# A nanobody against the bacterial N-glycosidase YbiA

A loop tryptophan marked the modelled binding site on the bacterial N-glycosidase YbiA, where a nanobody gathered hydrophobic side chains around it. All structures and binding effects described here were predicted by computation, not measured.

Target sequence: MHDSKLLEDLRARFNAGEPLDFTFFWGHQRSKDAVTASCFSQWYEAEFVVEGQRYPTAEHFMMAEKAALFDDQEIRAQVLQAPTPNAAKALGRKVRGFNDQRWLQHRYDIVVQANQAKFSQNPELNEFLMRTGSRVIVEASPVDAIWGIGLAQDHADVNDPNLWKGLNLLGFALMQVRDGRVGSS

Starting nanobody, numbered sequentially rather than by an antibody scheme: QVQLQESGGGLVQAGGSLRLSCTTSGFTVSIEVMSWFRQAPGEEREFVGAISTGDGDTYYADSVKGRFTISRDNAKNTFYLQMNSLKTEDTAVYYCAALVSLVVPGGNKYYWGQGTQVTVSS

Modelled complex:
């Protein structure tokens, strides 16, 4: 239920007539020459450290914390050794003792924590994040209705949050990191 | 200059198959995602599926899952849409599109092909 509050608040701003500008992203390819919006992806390769543990992507962190949440130390160890974010995600689906409601309660804050470390420890990525200013950051994934909006960027409805088909939780997590808000919602 | 060229469209009976191709050229920056979209007359353009160019992961709209498969040939700068078990509802102009991440705060940009007609007769 708290997950929907972020989108409800954005809709209220839009419906009150506030002009909104957007930064859309979908994709995770690292450019050799410059930082691009792909750096917002959970799968973007950017190493960071949390409590002495190295993570090659935010996805590795998310899946490791999922395993830890359900006391699955074996899967957690395998996630930390996963060679790709795809492999880390696949391992996350095997977490034993999984409980949907408990995961729903923690998943957003876990992603905020990952991105706080990722962006604070990679100055070039943090600079890109700050350059988005007050823009609404949006994962324009036509296939992800939780972390993204369930629409590809070309869709006529992407500029109207009332018409999004997803929660945009990753976009909101990134904006929380950008704006310096920790656990405030 | 950036170009995307679709080919392989045509007329096919329901239940049949077609394979579409999309060849890319002129890109000076990396393409993040190669996508297929389709548009029937009088309808909004619809996402069909995509492939991530980095790791090869594929994504599909629910309406085509299990029937359509996206693949690519890196050596030829070509990606494919294999369409099986075609239905009359699949009749549309099919567009390939390249999603490129930008260095500016606007995020991503699509580049589009001209489209290829697929007609599925009953």
């Amino acid at each position: 239920m708290h997950d929907s509050k972020l989108l409800e608040d954005l809709r209220a701003r839009f419906n009150a007539g506030e002009p909104l500008d957007f930064t859309f992203f979908w994709g995770h390819q690292r450019s050799k020459d410059a930082v691009t919006a792909s750096c917002f992806s959970q799968w973007y390769e950017a190493e960071f450290v949390v409590e002495g543990q190295r993570y090659p992507t935010a996805e590795h962190f998310m899946m490791a914390e999922k395993a830890a949440l359900f006391d699955d130390q074996e899967i957690r160890a395998q996630v930390l050794q996963a060679p790709t974010p795809n492999a880390a995600k696949a391992l996350g689906r095997k977490v034993r003792g999984f409980n949907d409601q408990r995961w729903l309660q923690h998943r957003y804050d876990i992603v905020v924590q990952a991105n706080q470390a990722k962006f604070s420890q990679n100055p070039e990525l943090n600079e890109f994040l700050m350059r988005t200013g007050s823009r609404v950051i949006v994962e324009a994934s036509p296939v992800d209705a939780i972390w993204g909006i369930g629409l590809a960027q070309d869709h006529a409805d992407v500029n109207d949050p009332n018409l999004w088909k997803g929660l945009n939780l990753l976009g909101f997590a990134l904006m929380q990191v950008r704006d310096g808000r920790v656990g405030s919602s | 200059q950036v170009q995307l060229q679709e080919s392989g469209g045509g007329l096919v009976q329901a239940g049949g198959s077609l394979r579409l191709s999309c060849t890319t050229s002129g890109f000076t920056v990396s393409i993040e995602v190669m996508s297929w979209f389709r548009q029937a007359p009088g309808e909004e353009r619809e996402f069909v599926g995509a492939i991530s160019t980095g790791d090869g992961d594929t994504y599909y709209a629910d309406s085509v899952k299990g029937r359509f498969t996206i693949s690519r040939d890196n050596a030829k700068n070509t990606f494919y849409l294999q369409m099986n078990s075609l239905k009359t509802e699949d009749t549309a102009v099919y567009y390939c599109a390249a999603l490129v991440s930008l260095v500016v705060p606007g995020g991503n940009k699509y580049y589009w092909g001209q489209g290829t007609q697929v007609t599925v007769s009953s």

Binder residues V33, F47, A50, Y59 and L99 surrounded that tryptophan, target W26. CDR1 and CDR2 met the adjoining target residues G27, H28 and Q29, while CDR3 hydrogen-bonded to the strand carrying T23 and F24. Each design was built on and compared with the incumbent, the best design so far.

## D55L/D57F/V103F

D55L/D57F/V103F came out far behind in the prediction. In CDR2, D55 had hydrogen-bonded to target H28 and D57 to target N86; in CDR3, the V103 backbone had bonded to target R131. The hydrophobic replacements could not supply the aspartates' bonds, but without a reliable pose the cause remained uncertain.

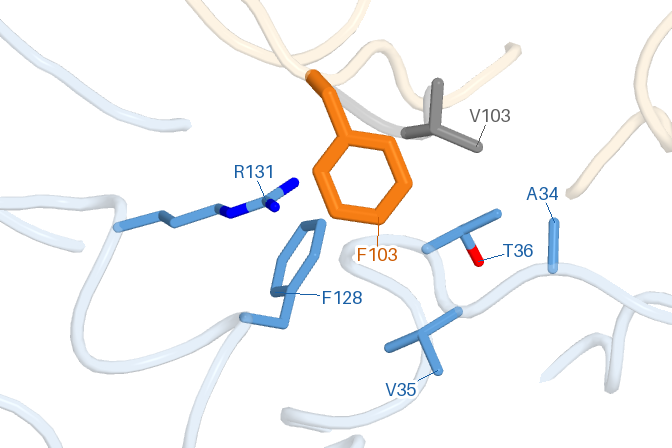
V103F near target T36, F128 and R131, with the old side chain gray, the new one orange and target residues blue. Throughout, dashed lines are the polar contacts of just the one model drawn; some don't hold up in repeat predictions, and the text doesn't count them.

## S52G/G107K

S52G/G107K was computed to be strongly unfavorable. Binder S52 had grazed target H28, and G107 had lain lightly against target T23, F24 and A37. No dependable complex emerged. Lysine may have crowded the strand, or the added glycine may have loosened CDR2.

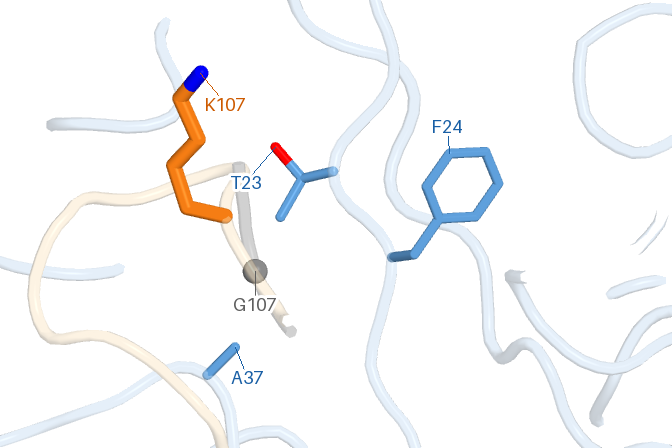
G107K beside target T23, F24 and A37.

## E32D/V33F/T53V

E32D/V33F/T53V came out ahead in the prediction and became the incumbent. In CDR1, F33 kept the contact with target W26 and also reached G27, plausibly because its ring covered more of the loop. The shorter D32 bonded to the backbone of target Q29 but no longer H28, and V53 made no consistent contact. Binder F47 lost touch with W26, and V103 lost its bond to R131. No single mutation could be credited.

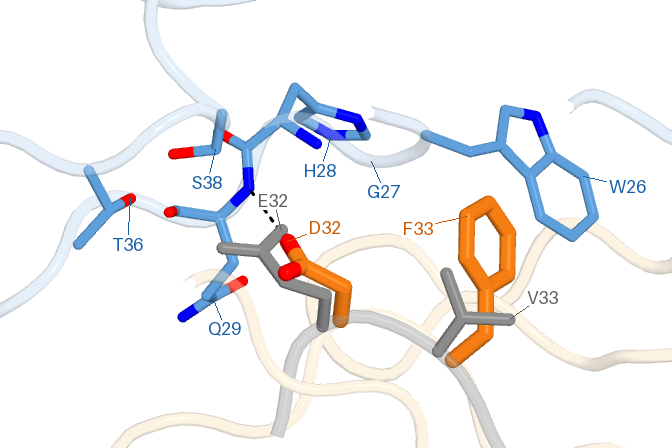
E32D and V33F along target W26, G27, H28 and Q29.

## G106S/N108I

The pair G106S/N108I was computed to be favorable and was carried forward. In CDR3, S106 preserved the backbone bond to target F24. I108 gave up the asparagine's hydrogen bonds to target F24, W26 and Q153, instead resting against F24, F25 and Q153, while binder F47 returned to W26. Nonpolar packing may have suited this aromatic patch, although serine could also have steadied the loop.

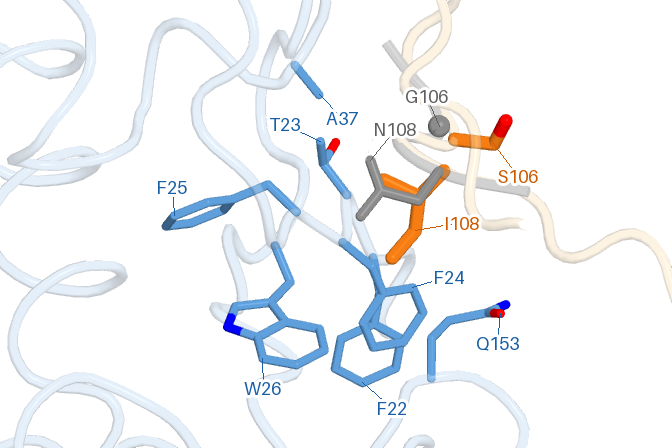
N108I and G106S near target F24, F25, W26 and Q153.

## D32N

On its own, D32N fell far behind in the prediction. Binder D32 had contacted target G27 and bonded to the Q29 backbone, whereas the variant could not be placed with confidence. Asparagine is nearly the same size, so the negative charge or the second accepting oxygen probably mattered.

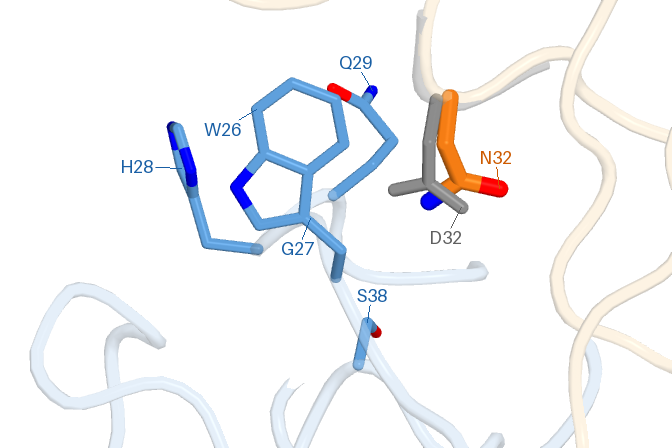
D32N laid onto the earlier pose, near target G27, H28 and Q29.

## S101K

S101K was computed to be highly unfavorable. The small CDR3 serine had brushed target W26, T36, A37 and S38, and its replacement yielded no trustworthy pose. A long, charged lysine may simply have lacked room among those neighbors.

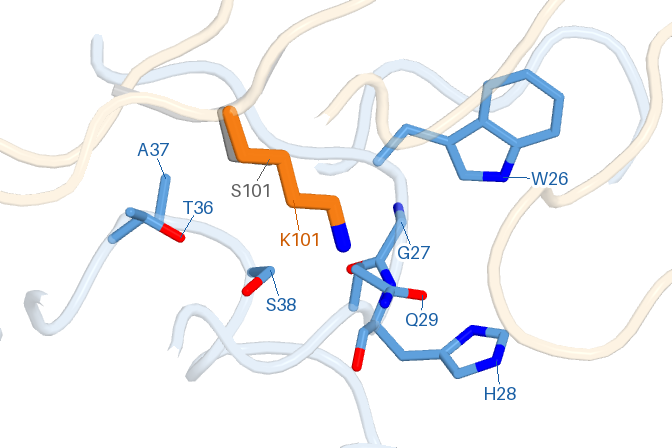
S101K superimposed on the earlier pose, among target W26, T36, A37 and S38.

## G54H/D55L

The prediction put G54H/D55L far behind the incumbent. In CDR2, H54 leaned on target Q29, and L55 exchanged a hydrogen bond to H28 for packing against target H28, W43 and P85. Binder D57 and S106 also gained packing, but P105 lost its backbone bond to target T23. The added contact apparently did not repay the lost hydrogen bonds.

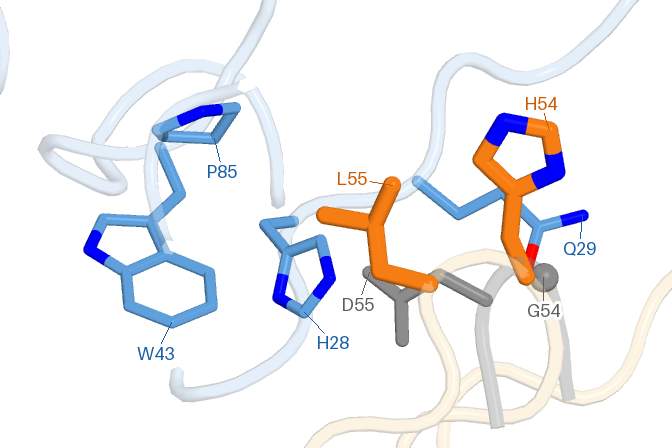
D55L and G54H with target H28, Q29, W43 and P85.

## G107L

A single mutation, G107L, was computed to be strongly unfavorable. Glycine had only skimmed target T23, F24 and A37, yet leucine left the binder without a credible pose. This stretch of CDR3 probably needed either the close approach or the unusual backbone angles that glycine permits.

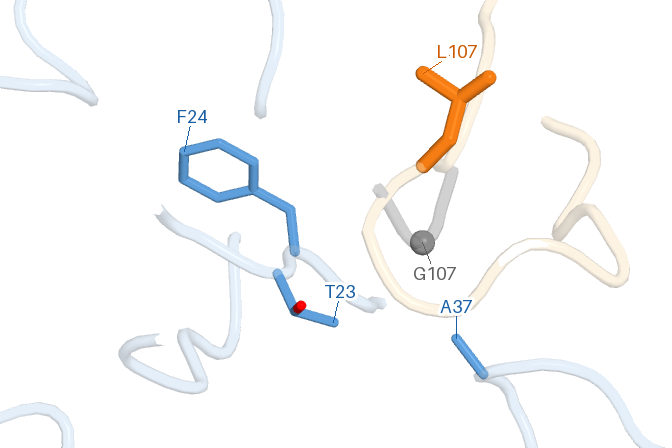
G107L next to target T23, F24 and A37.

## F33L/G54S/V103E

F33L/G54S/V103E ended far behind in the prediction. Binder F33 had covered target W26 and G27, G54 had grazed Q29, and V103 had sat loosely near V35, F128 and R131. No convincing complex formed. Losing the ring or charging a partly nonpolar site were plausible causes, but could not be separated.

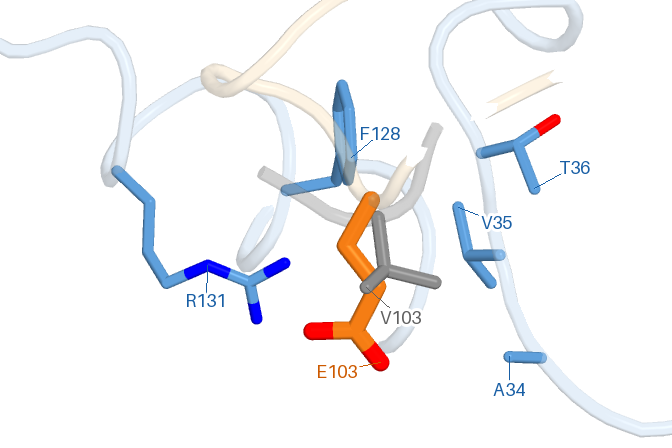
V103E laid onto the earlier pose, near target V35, F128 and R131.

## F33D

The computed effect of F33D was severely unfavorable. The binder lost the ring that had lain against target W26 and G27, and its placement became unreliable. Aspartate offers little nonpolar surface and is costly to strip of water, which likely made it a poor neighbor for tryptophan.

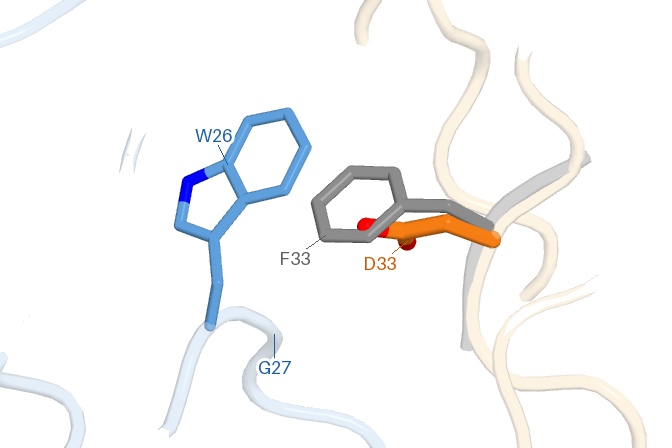
F33D overlaid on the earlier pose, beside target W26 and G27.

## D32E/S106G/I108M

D32E/S106G/I108M, which restored two starting residues, came out behind in the prediction. Binder E32 bonded to the backbones of target H28 and Q29, and G106 kept the bond to F24. M108 retained the isoleucine's partners, adding target W26 and a backbone bond to Q153. These contacts did not explain the setback, though all three replacements were more flexible.

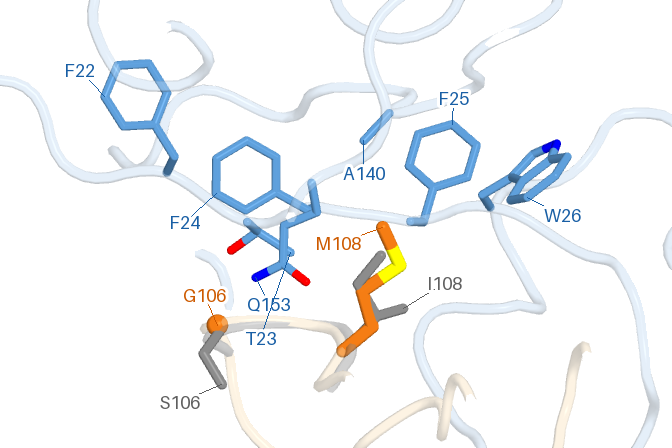
I108M and S106G near target F24, F25, W26 and Q153.

## Y59F

Y59F came out about level in the prediction, and the incumbent stayed. Either CDR2 ring rested on target W26 and V143, suggesting that the hydroxyl contributed little. Binder D32 gained a bond to the target H28 backbone and F47 reached V143, without evident benefit.

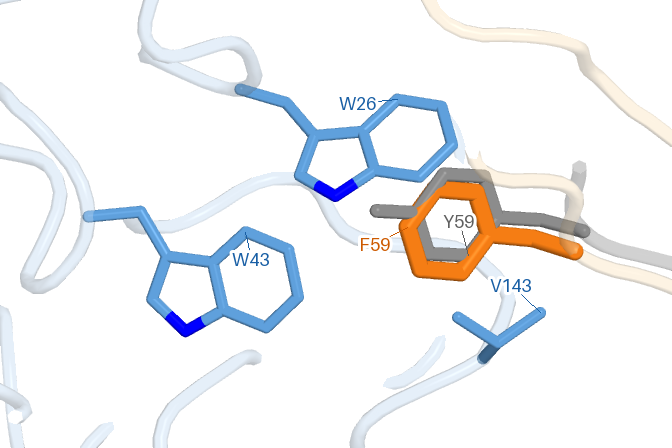
Y59F with target W26, W43 and V143.

## G107E/I108D

G107E/I108D was computed to be very unfavorable. Binder G107 had lain beside the target strand and I108 against F24, F25 and Q153; the acidic pair gave no dependable pose. Charge near the phenylalanines may have hurt, but G107L suggested that losing the glycine could have sufficed.

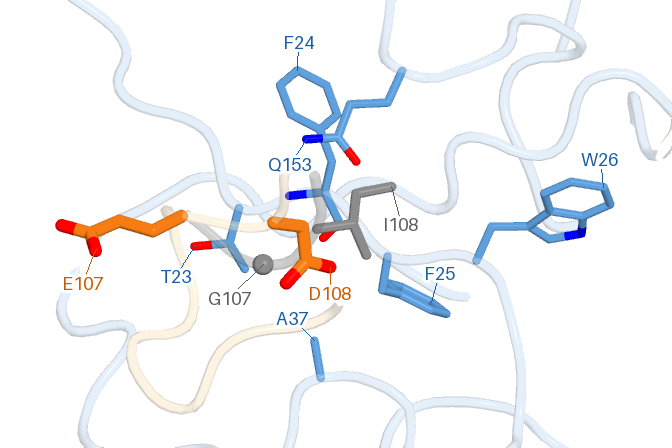
I108D and G107E near target T23, F24, F25 and Q153.

## D55P/S101D

With D55P/S101D, the design fell behind in the prediction. Proline surrendered the hydrogen bond to target H28 and kept only a glancing contact. D101 pressed against target T36 and S38, while neighboring binder L102 lost its backbone bond to target A37. Either missing bond could have outweighed the closer packing.

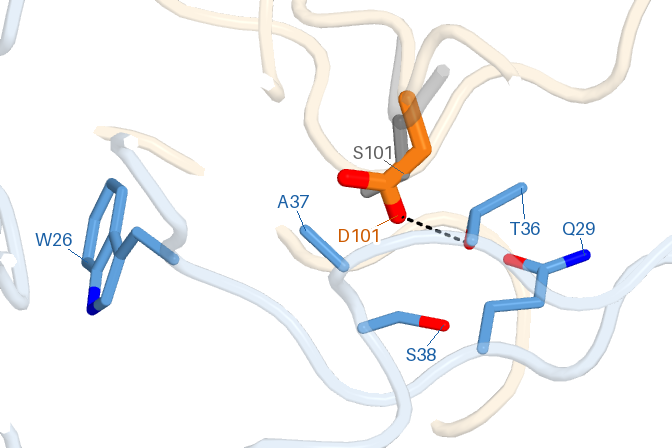
S101D among target T36, A37 and S38.

## S52E

S52E was computed to be favorable and joined the incumbent. Where serine had scarcely reached target H28, the longer CDR2 glutamate lay against it and formed a hydrogen bond. Binder D32 also gained a bond to the H28 backbone. Reach, together with a carboxylate suited to histidine, probably explained the gain.

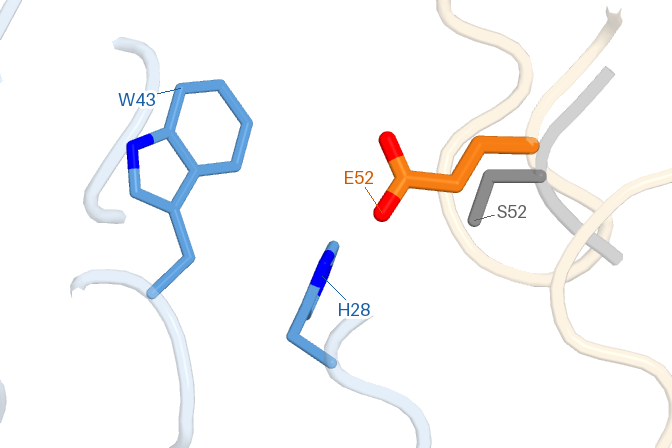
S52E beside target H28 and W43.

## G54V/S101N/Y110F

G54V/S101N/Y110F came out far behind in the prediction. Binder V54 met target Q29, N101 bonded to the W26 backbone and contacted A37 and S38, and F110 touched Q153 as well as D154. However, binder D32 lost its G27 contact and its H28 backbone bond. Disturbance of CDR1 offered a possible, if incomplete, explanation.

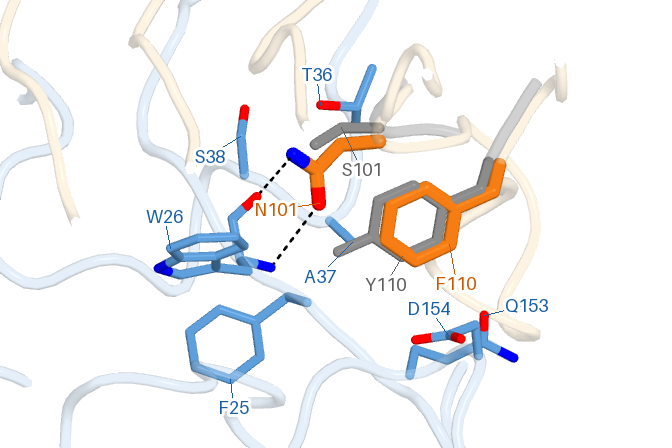
S101N and Y110F with target W26, A37, S38, Q153 and D154.

## The final design: E32D/V33F/S52E/T53V/G106S/N108I

The best design was the one completed by S52E. It came out far ahead of the starting nanobody in the prediction, with a confidently modelled interface.

Final sequence: QVQLQESGGGLVQAGGSLRLSCTTSGFTVSIDFMSWFRQAPGEEREFVGAIEVGDGDTYYADSVKGRFTISRDNAKNTFYLQMNSLKTEDTAVYYCAALVSLVVPSGIKYYWGQGTQVTVSS

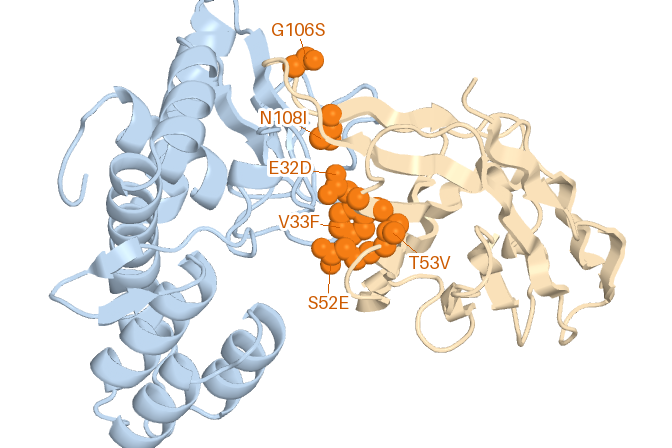
The final complex, with the target pale blue, the binder pale orange and side chains that differ from the start as orange spheres.

## What the predictions favored

Around target W26, the predictions favored nonpolar cover from binder F33, A50 and L99, with an aromatic ring at 59 against target V143. Target H28 and Q29 suited acidic partners: binder D32 for their backbone, and E52 and D55 for the histidine. Binder D57 bonded to target N86. Of the retained mutations, only S52E was tested alone.

In CDR3, the favored arrangement used backbone bonds from L102, V103, P105 and S106 to target A37, R131, T23 and F24, respectively, with hydrophobic I108 against F24 and F25. Binder F37, Y110 and W112 flanked target D154, which formed a salt bridge with binder R45.

The predictions argued against replacing binder G107, enlarging S101, neutralizing D32 or putting an acid at 33. Designs lacking D55 also fell behind, though always with other mutations present. Small residues with light contacts were not necessarily free to grow, and extra packing was no guarantee of better predicted binding.